The target is a MerR family transcriptional regulator from Actinomycetota: MGEGPATAEETFQIGEVAERVGLSLRTIRHYDEVALVEPSARSAGGFRLYTGRDIDRLAFVKQLKPLDFRIEEMRDLLGTLDQLASTDDPELISSLGDHLEGFVLLAQQRCEALQDQLTIAERVAAALRAELRRARTAST

The starting antibody Fv, numbered sequentially along each chain: VH: QVQLVQSGAEVKKPGASVKVSCKASGYNVTGDEFHWVRQAPGQGLEWMGRIIFNRGATKYAPRLQDRVTMTRDTSTSTVYMELSSLRSEDTAVYYCAREYLLNIDYWGQGTTVTVSS VL: DVVMTQSPLSLPVTLGQPASISCKSSQSPVEVEGATAKNWFQQRPGQSPRRLIYWTDIRSSGVPDRFSGSGSGTDFTLKISRVEAEDVGVYYCMQGTEEQYTFGQGTRLEIK

All structures and binding outcomes here are computed predictions, untested by experiment.

## Step 1

Heavy-chain Leu101 packs against target Arg57 and Phe60. Does mutating leucine 101 to asparagine improve binding?

Prediction: No, it makes binding far worse. No reliable pose emerges, probably because a polar amide is a poor partner for the target's phenyl ring.

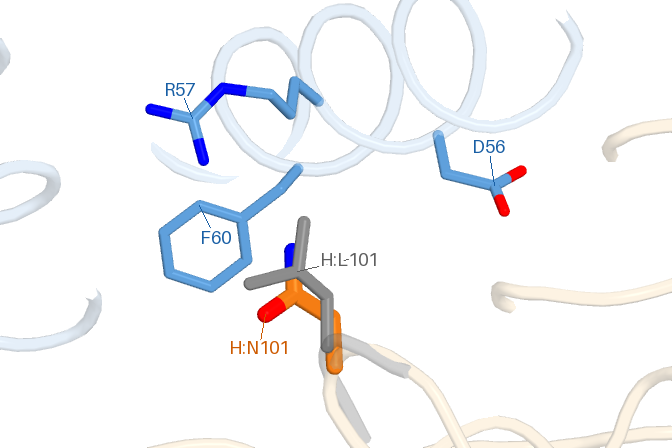
Heavy-chain leucine 101 (gray) to asparagine (orange), with target Asp56, Arg57 and Phe60 (blue). The close-ups each come from a single predicted structure, whose polar contacts are dashed; the discussion ignores those that don't recur across predictions.

## Step 2

Heavy-chain Thr30 and Gly31 graze target Ala85, while Asn54 hydrogen-bonds to the target backbone at Ala85 and Ser86. Heavy-chain Tyr100 lies against target Arg53, Asp56 and Arg57. What's the binding outcome of mutating threonine 30 to phenylalanine, glycine 31 to isoleucine, asparagine 54 to histidine and tyrosine 100 to alanine?

Prediction: A large reduction, with no dependable pose. Losing the tyrosine ring is a plausible cause, but no mutation is isolated.

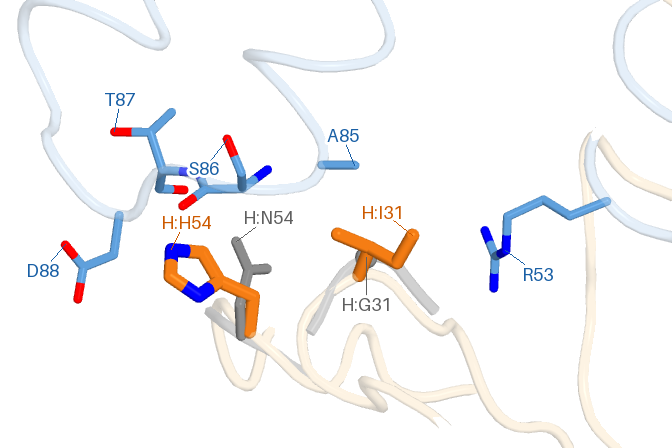
Heavy-chain asparagine 54 to histidine and glycine 31 to isoleucine, with target Ala85 and Ser86.

## Step 3

Consider heavy-chain aspartate 32 to glutamate and tyrosine 100 to glutamine, with light-chain tryptophan 55 to isoleucine and isoleucine 58 to tyrosine. Asp32 forms a salt bridge with target Arg53, which Tyr100 also touches. Trp55 covers target Ala59, Phe60 and Gln63, and Ile58 meets target Val21 and Ala59. Does this set raise, lower or preserve binding?

Prediction: Lowers it sharply. The antibody's placement becomes uncertain, perhaps because both chains lose their fit at once.

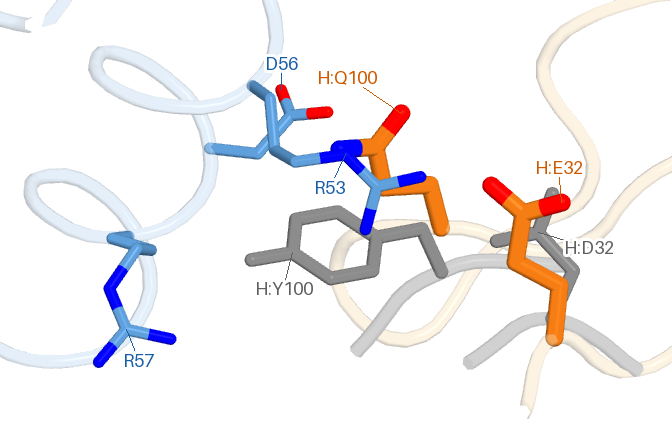
Heavy-chain tyrosine 100 to glutamine and aspartate 32 to glutamate, with target Arg53, Asp56 and Arg57.

## Step 4

Besides its packing, heavy-chain Tyr100 hydrogen-bonds to target Arg57. Does tyrosine 100 to tryptophan alone improve binding?

Prediction: No, binding is far worse, with no trustworthy pose. An aromatic ring is apparently not enough, so tyrosine's shape or hydroxyl may matter.

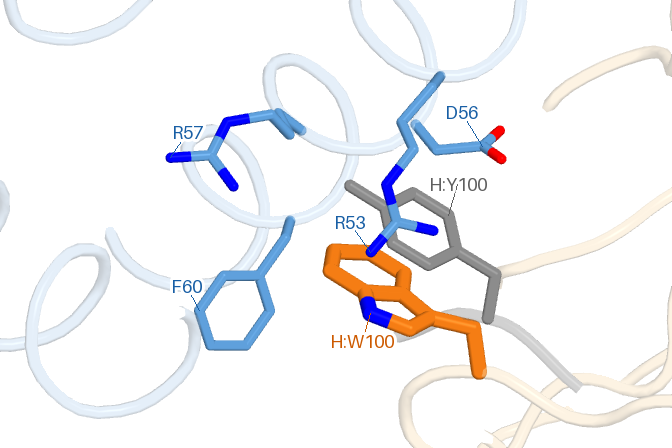
Heavy-chain tyrosine 100 to tryptophan, with target Arg53, Asp56 and Arg57.

## Step 5

Heavy-chain Arg98 sits near the like-charged target Arg53, which Tyr100 contacts, while light-chain Trp55 and Ile58 share target Ala59. What's the outcome of heavy-chain arginine 98 to tyrosine and tyrosine 100 to proline, plus light-chain tryptophan 55 to phenylalanine and isoleucine 58 to glutamate?

Prediction: A large reduction in binding, leaving the pose unresolved. Any relief of repulsion is probably outweighed by disturbing three packing residues.

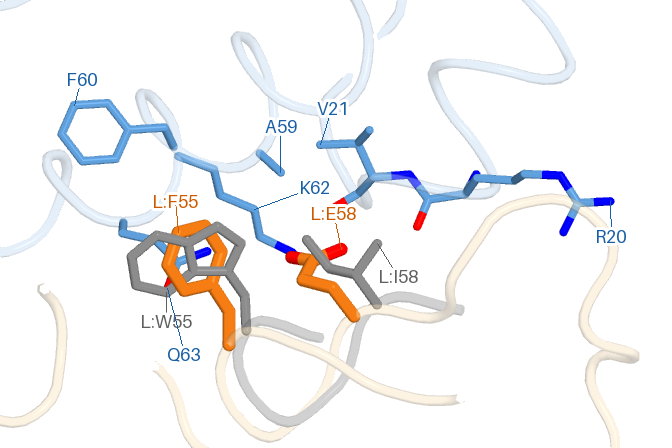
Light-chain tryptophan 55 to phenylalanine and isoleucine 58 to glutamate, with target Val21, Ala59 and Phe60.

## Step 6

Consider light-chain arginine 59 to tryptophan, where the arginine only brushes target Arg20. Does it raise, lower or preserve binding?

Prediction: Roughly preserves it, and the starting design remains the template. The tryptophan skims target Glu19 and Arg20, likely burying too little surface to matter.

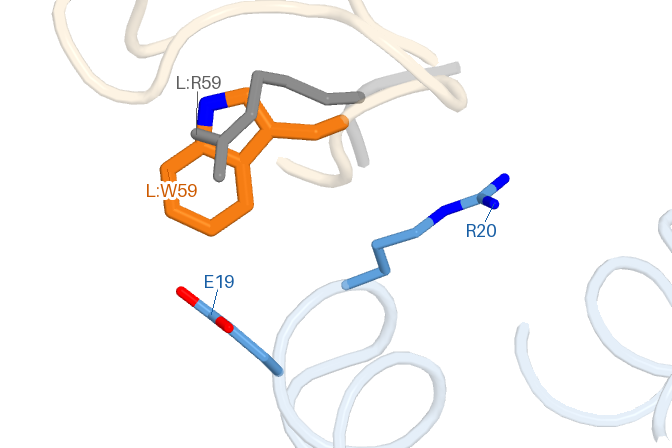
Light-chain arginine 59 to tryptophan, with target Glu19 and Arg20.

## Step 7

Light-chain framework residue Tyr54 hydrogen-bonds to target Asp56 and rests on Ala59. Does tyrosine 54 to histidine improve binding?

Prediction: No, it makes binding far worse. No clear pose forms; the shorter histidine may be unable to reach the aspartate.

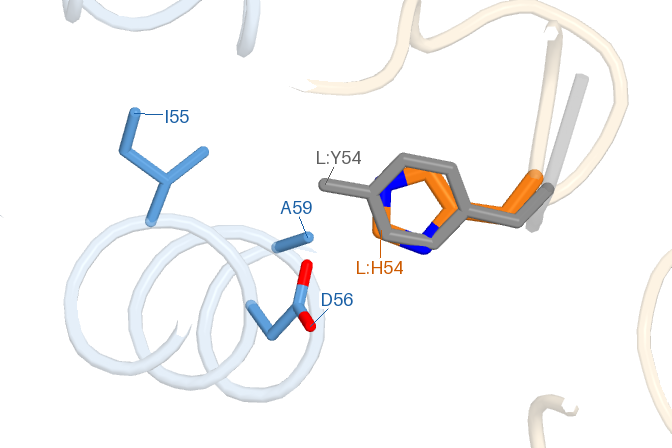
Light-chain tyrosine 54 to histidine, with target Asp56 and Ala59.

## Step 8

Light-chain Ile58 nestles against target Val21 and Ala59. What's the binding outcome of isoleucine 58 to tryptophan?

Prediction: A large reduction, without a settled pose. The indole is probably too bulky for this small hydrophobic patch.

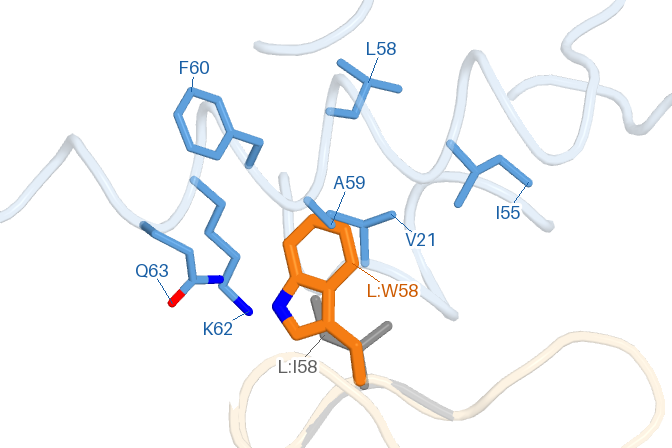
Light-chain isoleucine 58 to tryptophan, with target Val21 and Ala59.

## Step 9

Consider heavy-chain leucine 102 to phenylalanine in CDR-H3, where the leucine makes no consistent target contact. Does it raise, lower or preserve binding?

Prediction: Raises it greatly, and this variant becomes the template. Phe102 packs against target Phe60, suggesting that the ring spans a gap that leucine cannot.

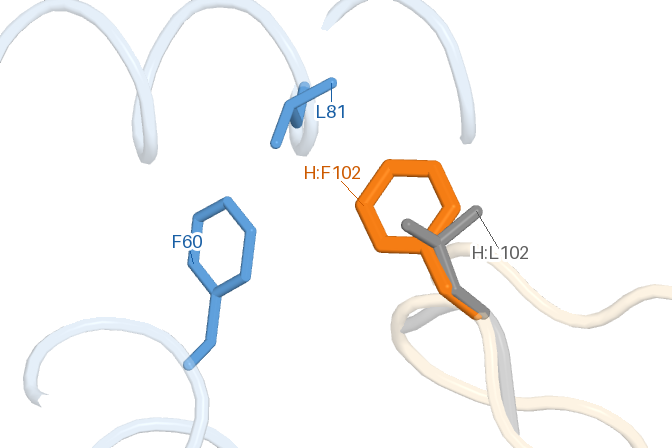
Heavy-chain leucine 102 to phenylalanine, with target Phe60 and Leu81.

## Step 10

Light-chain Trp55 lies across target Ala59, Phe60 and Gln63. Does tryptophan 55 to lysine improve binding?

Prediction: No, binding is far worse than the template's, and the pose is uncertain. A flexible, charged side chain likely cannot replace a broad ring on this largely nonpolar surface.

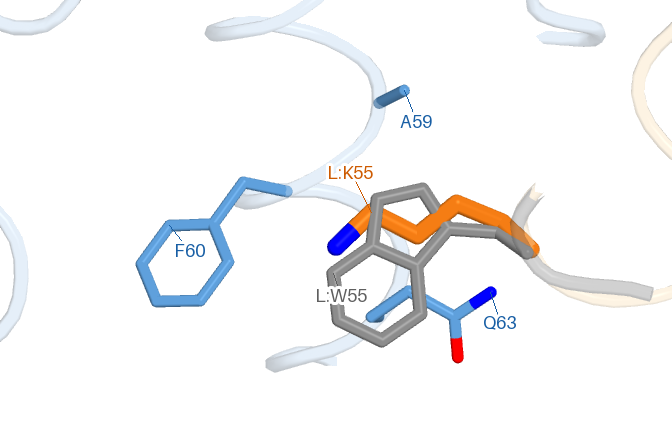
Light-chain tryptophan 55 to lysine, with target Ala59, Phe60 and Gln63.

## Step 11

In the current template, heavy-chain Asn54 in CDR-H2 only grazes target Ala85, Thr87 and Asp88. What's the binding outcome of asparagine 54 to alanine?

Prediction: An improvement, carried into the template. Ala54 packs against target Ser86, while heavy-chain Arg55 gains a hydrogen bond to the target's Leu84 backbone and contact with its Asp88. The smaller residue may let the loop settle closer.

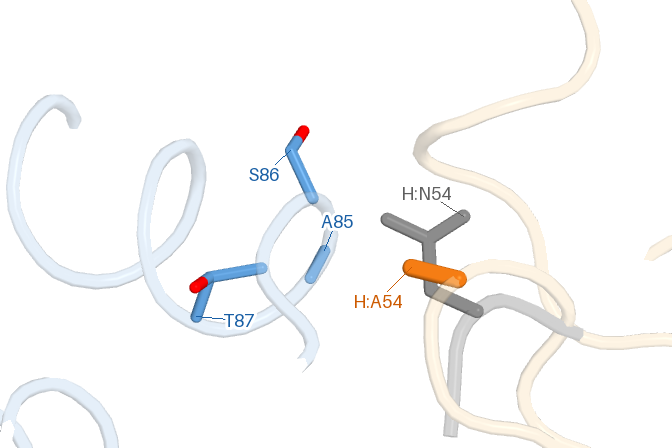
Heavy-chain asparagine 54 to alanine, with target Ala85, Ser86 and Thr87.

## Step 12

Consider heavy-chain aspartate 32 to tyrosine, glutamate 33 to alanine, phenylalanine 34 to tyrosine and isoleucine 52 to tyrosine. Asp32 salt-bridges target Arg53, Ile52 brushes target Ala85, and the others make no lasting contact. Does this set raise, lower or preserve binding?

Prediction: Raises it, and all four join the template. Only Tyr32 steadily touches the target, hydrogen-bonding to Arg53. Heavy-chain Tyr100 gains a hydrogen bond to that arginine, and heavy-chain Arg98 no longer sits close to it. Heavy-chain Ala54 and Leu101 gain packing with target Thr87 and Phe60 respectively, while heavy-chain Tyr27 and Thr30 lose theirs with target Arg53 and Ser86. The loops may be reseating, but no single mutation can be credited.

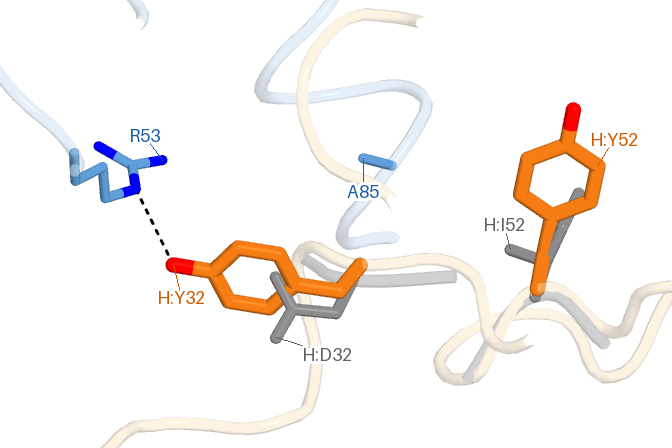
Heavy-chain aspartate 32 to tyrosine and isoleucine 52 to tyrosine, with target Arg53 and Ala85.

## Step 13

Heavy-chain Arg55 contacts target Leu84, Asp88 and Ile93, and heavy-chain Tyr100 and Leu101 together cover target Arg53, Asp56, Arg57 and Phe60. Light-chain Arg59 now salt-bridges target Glu19. Does combining heavy-chain arginine 55 to leucine, tyrosine 100 to aspartate and leucine 101 to threonine with light-chain arginine 59 to tyrosine improve binding?

Prediction: No, it makes binding far worse. No credible pose remains, probably because polar bonds and central packing go together.

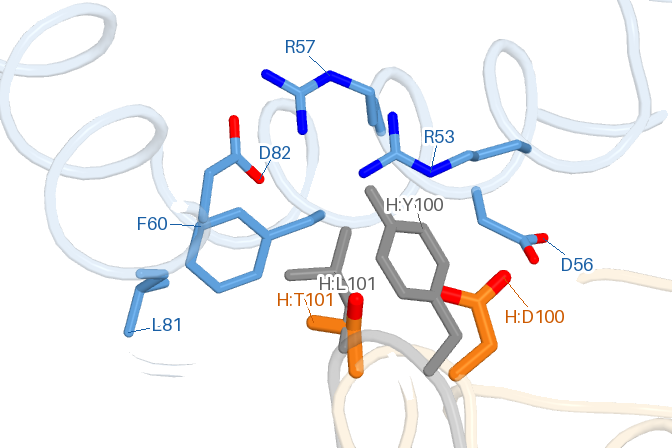
Heavy-chain tyrosine 100 to aspartate and leucine 101 to threonine, with target Arg53, Asp56, Arg57 and Phe60.

## Step 14

Heavy-chain Gly31 skims target Ala85 and Ser86, and Tyr100 hydrogen-bonds to target Arg53 and Arg57. Light-chain Arg59 pairs with target Glu19, and Ser61 meets target Phe12. What's the outcome of heavy-chain glycine 31 to isoleucine and tyrosine 100 to phenylalanine, plus light-chain arginine 59 to lysine and serine 61 to glycine?

Prediction: A large reduction in binding, with no reliable pose. The missing tyrosine hydroxyl or the added isoleucine bulk could contribute, though the effects cannot be separated.

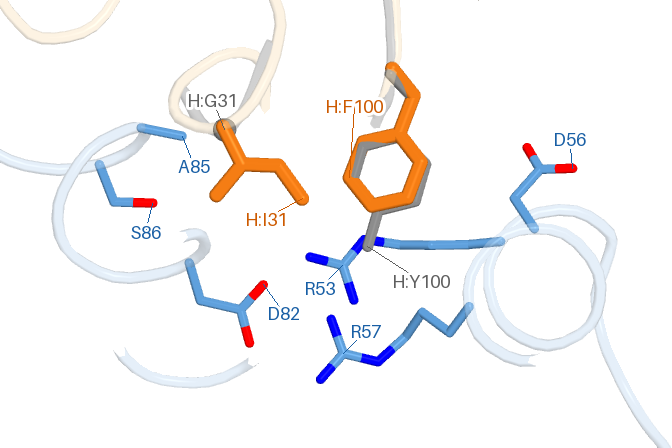
Heavy-chain tyrosine 100 to phenylalanine and glycine 31 to isoleucine, with target Arg53, Arg57, Ala85 and Ser86.

## What the target wants

The best design combines the mutations of steps 9, 11 and 12 and is predicted to bind far better than the start: VH: QVQLVQSGAEVKKPGASVKVSCKASGYNVTGYAYHWVRQAPGQGLEWMGRIYFARGATKYAPRLQDRVTMTRDTSTSTVYMELSSLRSEDTAVYYCAREYLFNIDYWGQGTTVTVSS VL: DVVMTQSPLSLPVTLGQPASISCKSSQSPVEVEGATAKNWFQQRPGQSPRRLIYWTDIRSSGVPDRFSGSGSGTDFTLKISRVEAEDVGVYYCMQGTEEQYTFGQGTRLEIK

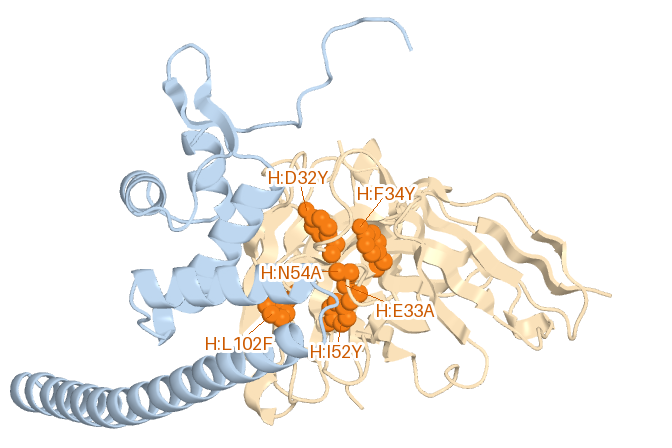
The final complex, with the target pale blue, the antibody pale orange and side chains that differ from the start as orange spheres.

The predictions favor nonpolar packing around target Val21, Ala59 and Phe60: leucine at heavy-chain 101, aromatic rings at heavy-chain 102 and light-chain 55, and a compact isoleucine at light-chain 58. Heavy-chain Phe102 also reaches target Leu81 in the final model.

At the target's charged Arg53, Asp56 and Arg57, they favor hydrogen-bonding tyrosines, especially heavy-chain Tyr100 and light-chain Tyr54, alongside a salt bridge from light-chain Arg51. Near target Ser86, they favor a small residue at heavy-chain 54.

They disfavor polar replacements beside target Phe60, tryptophan's bulk at light-chain 58, and swapping either key tyrosine, even for another ring.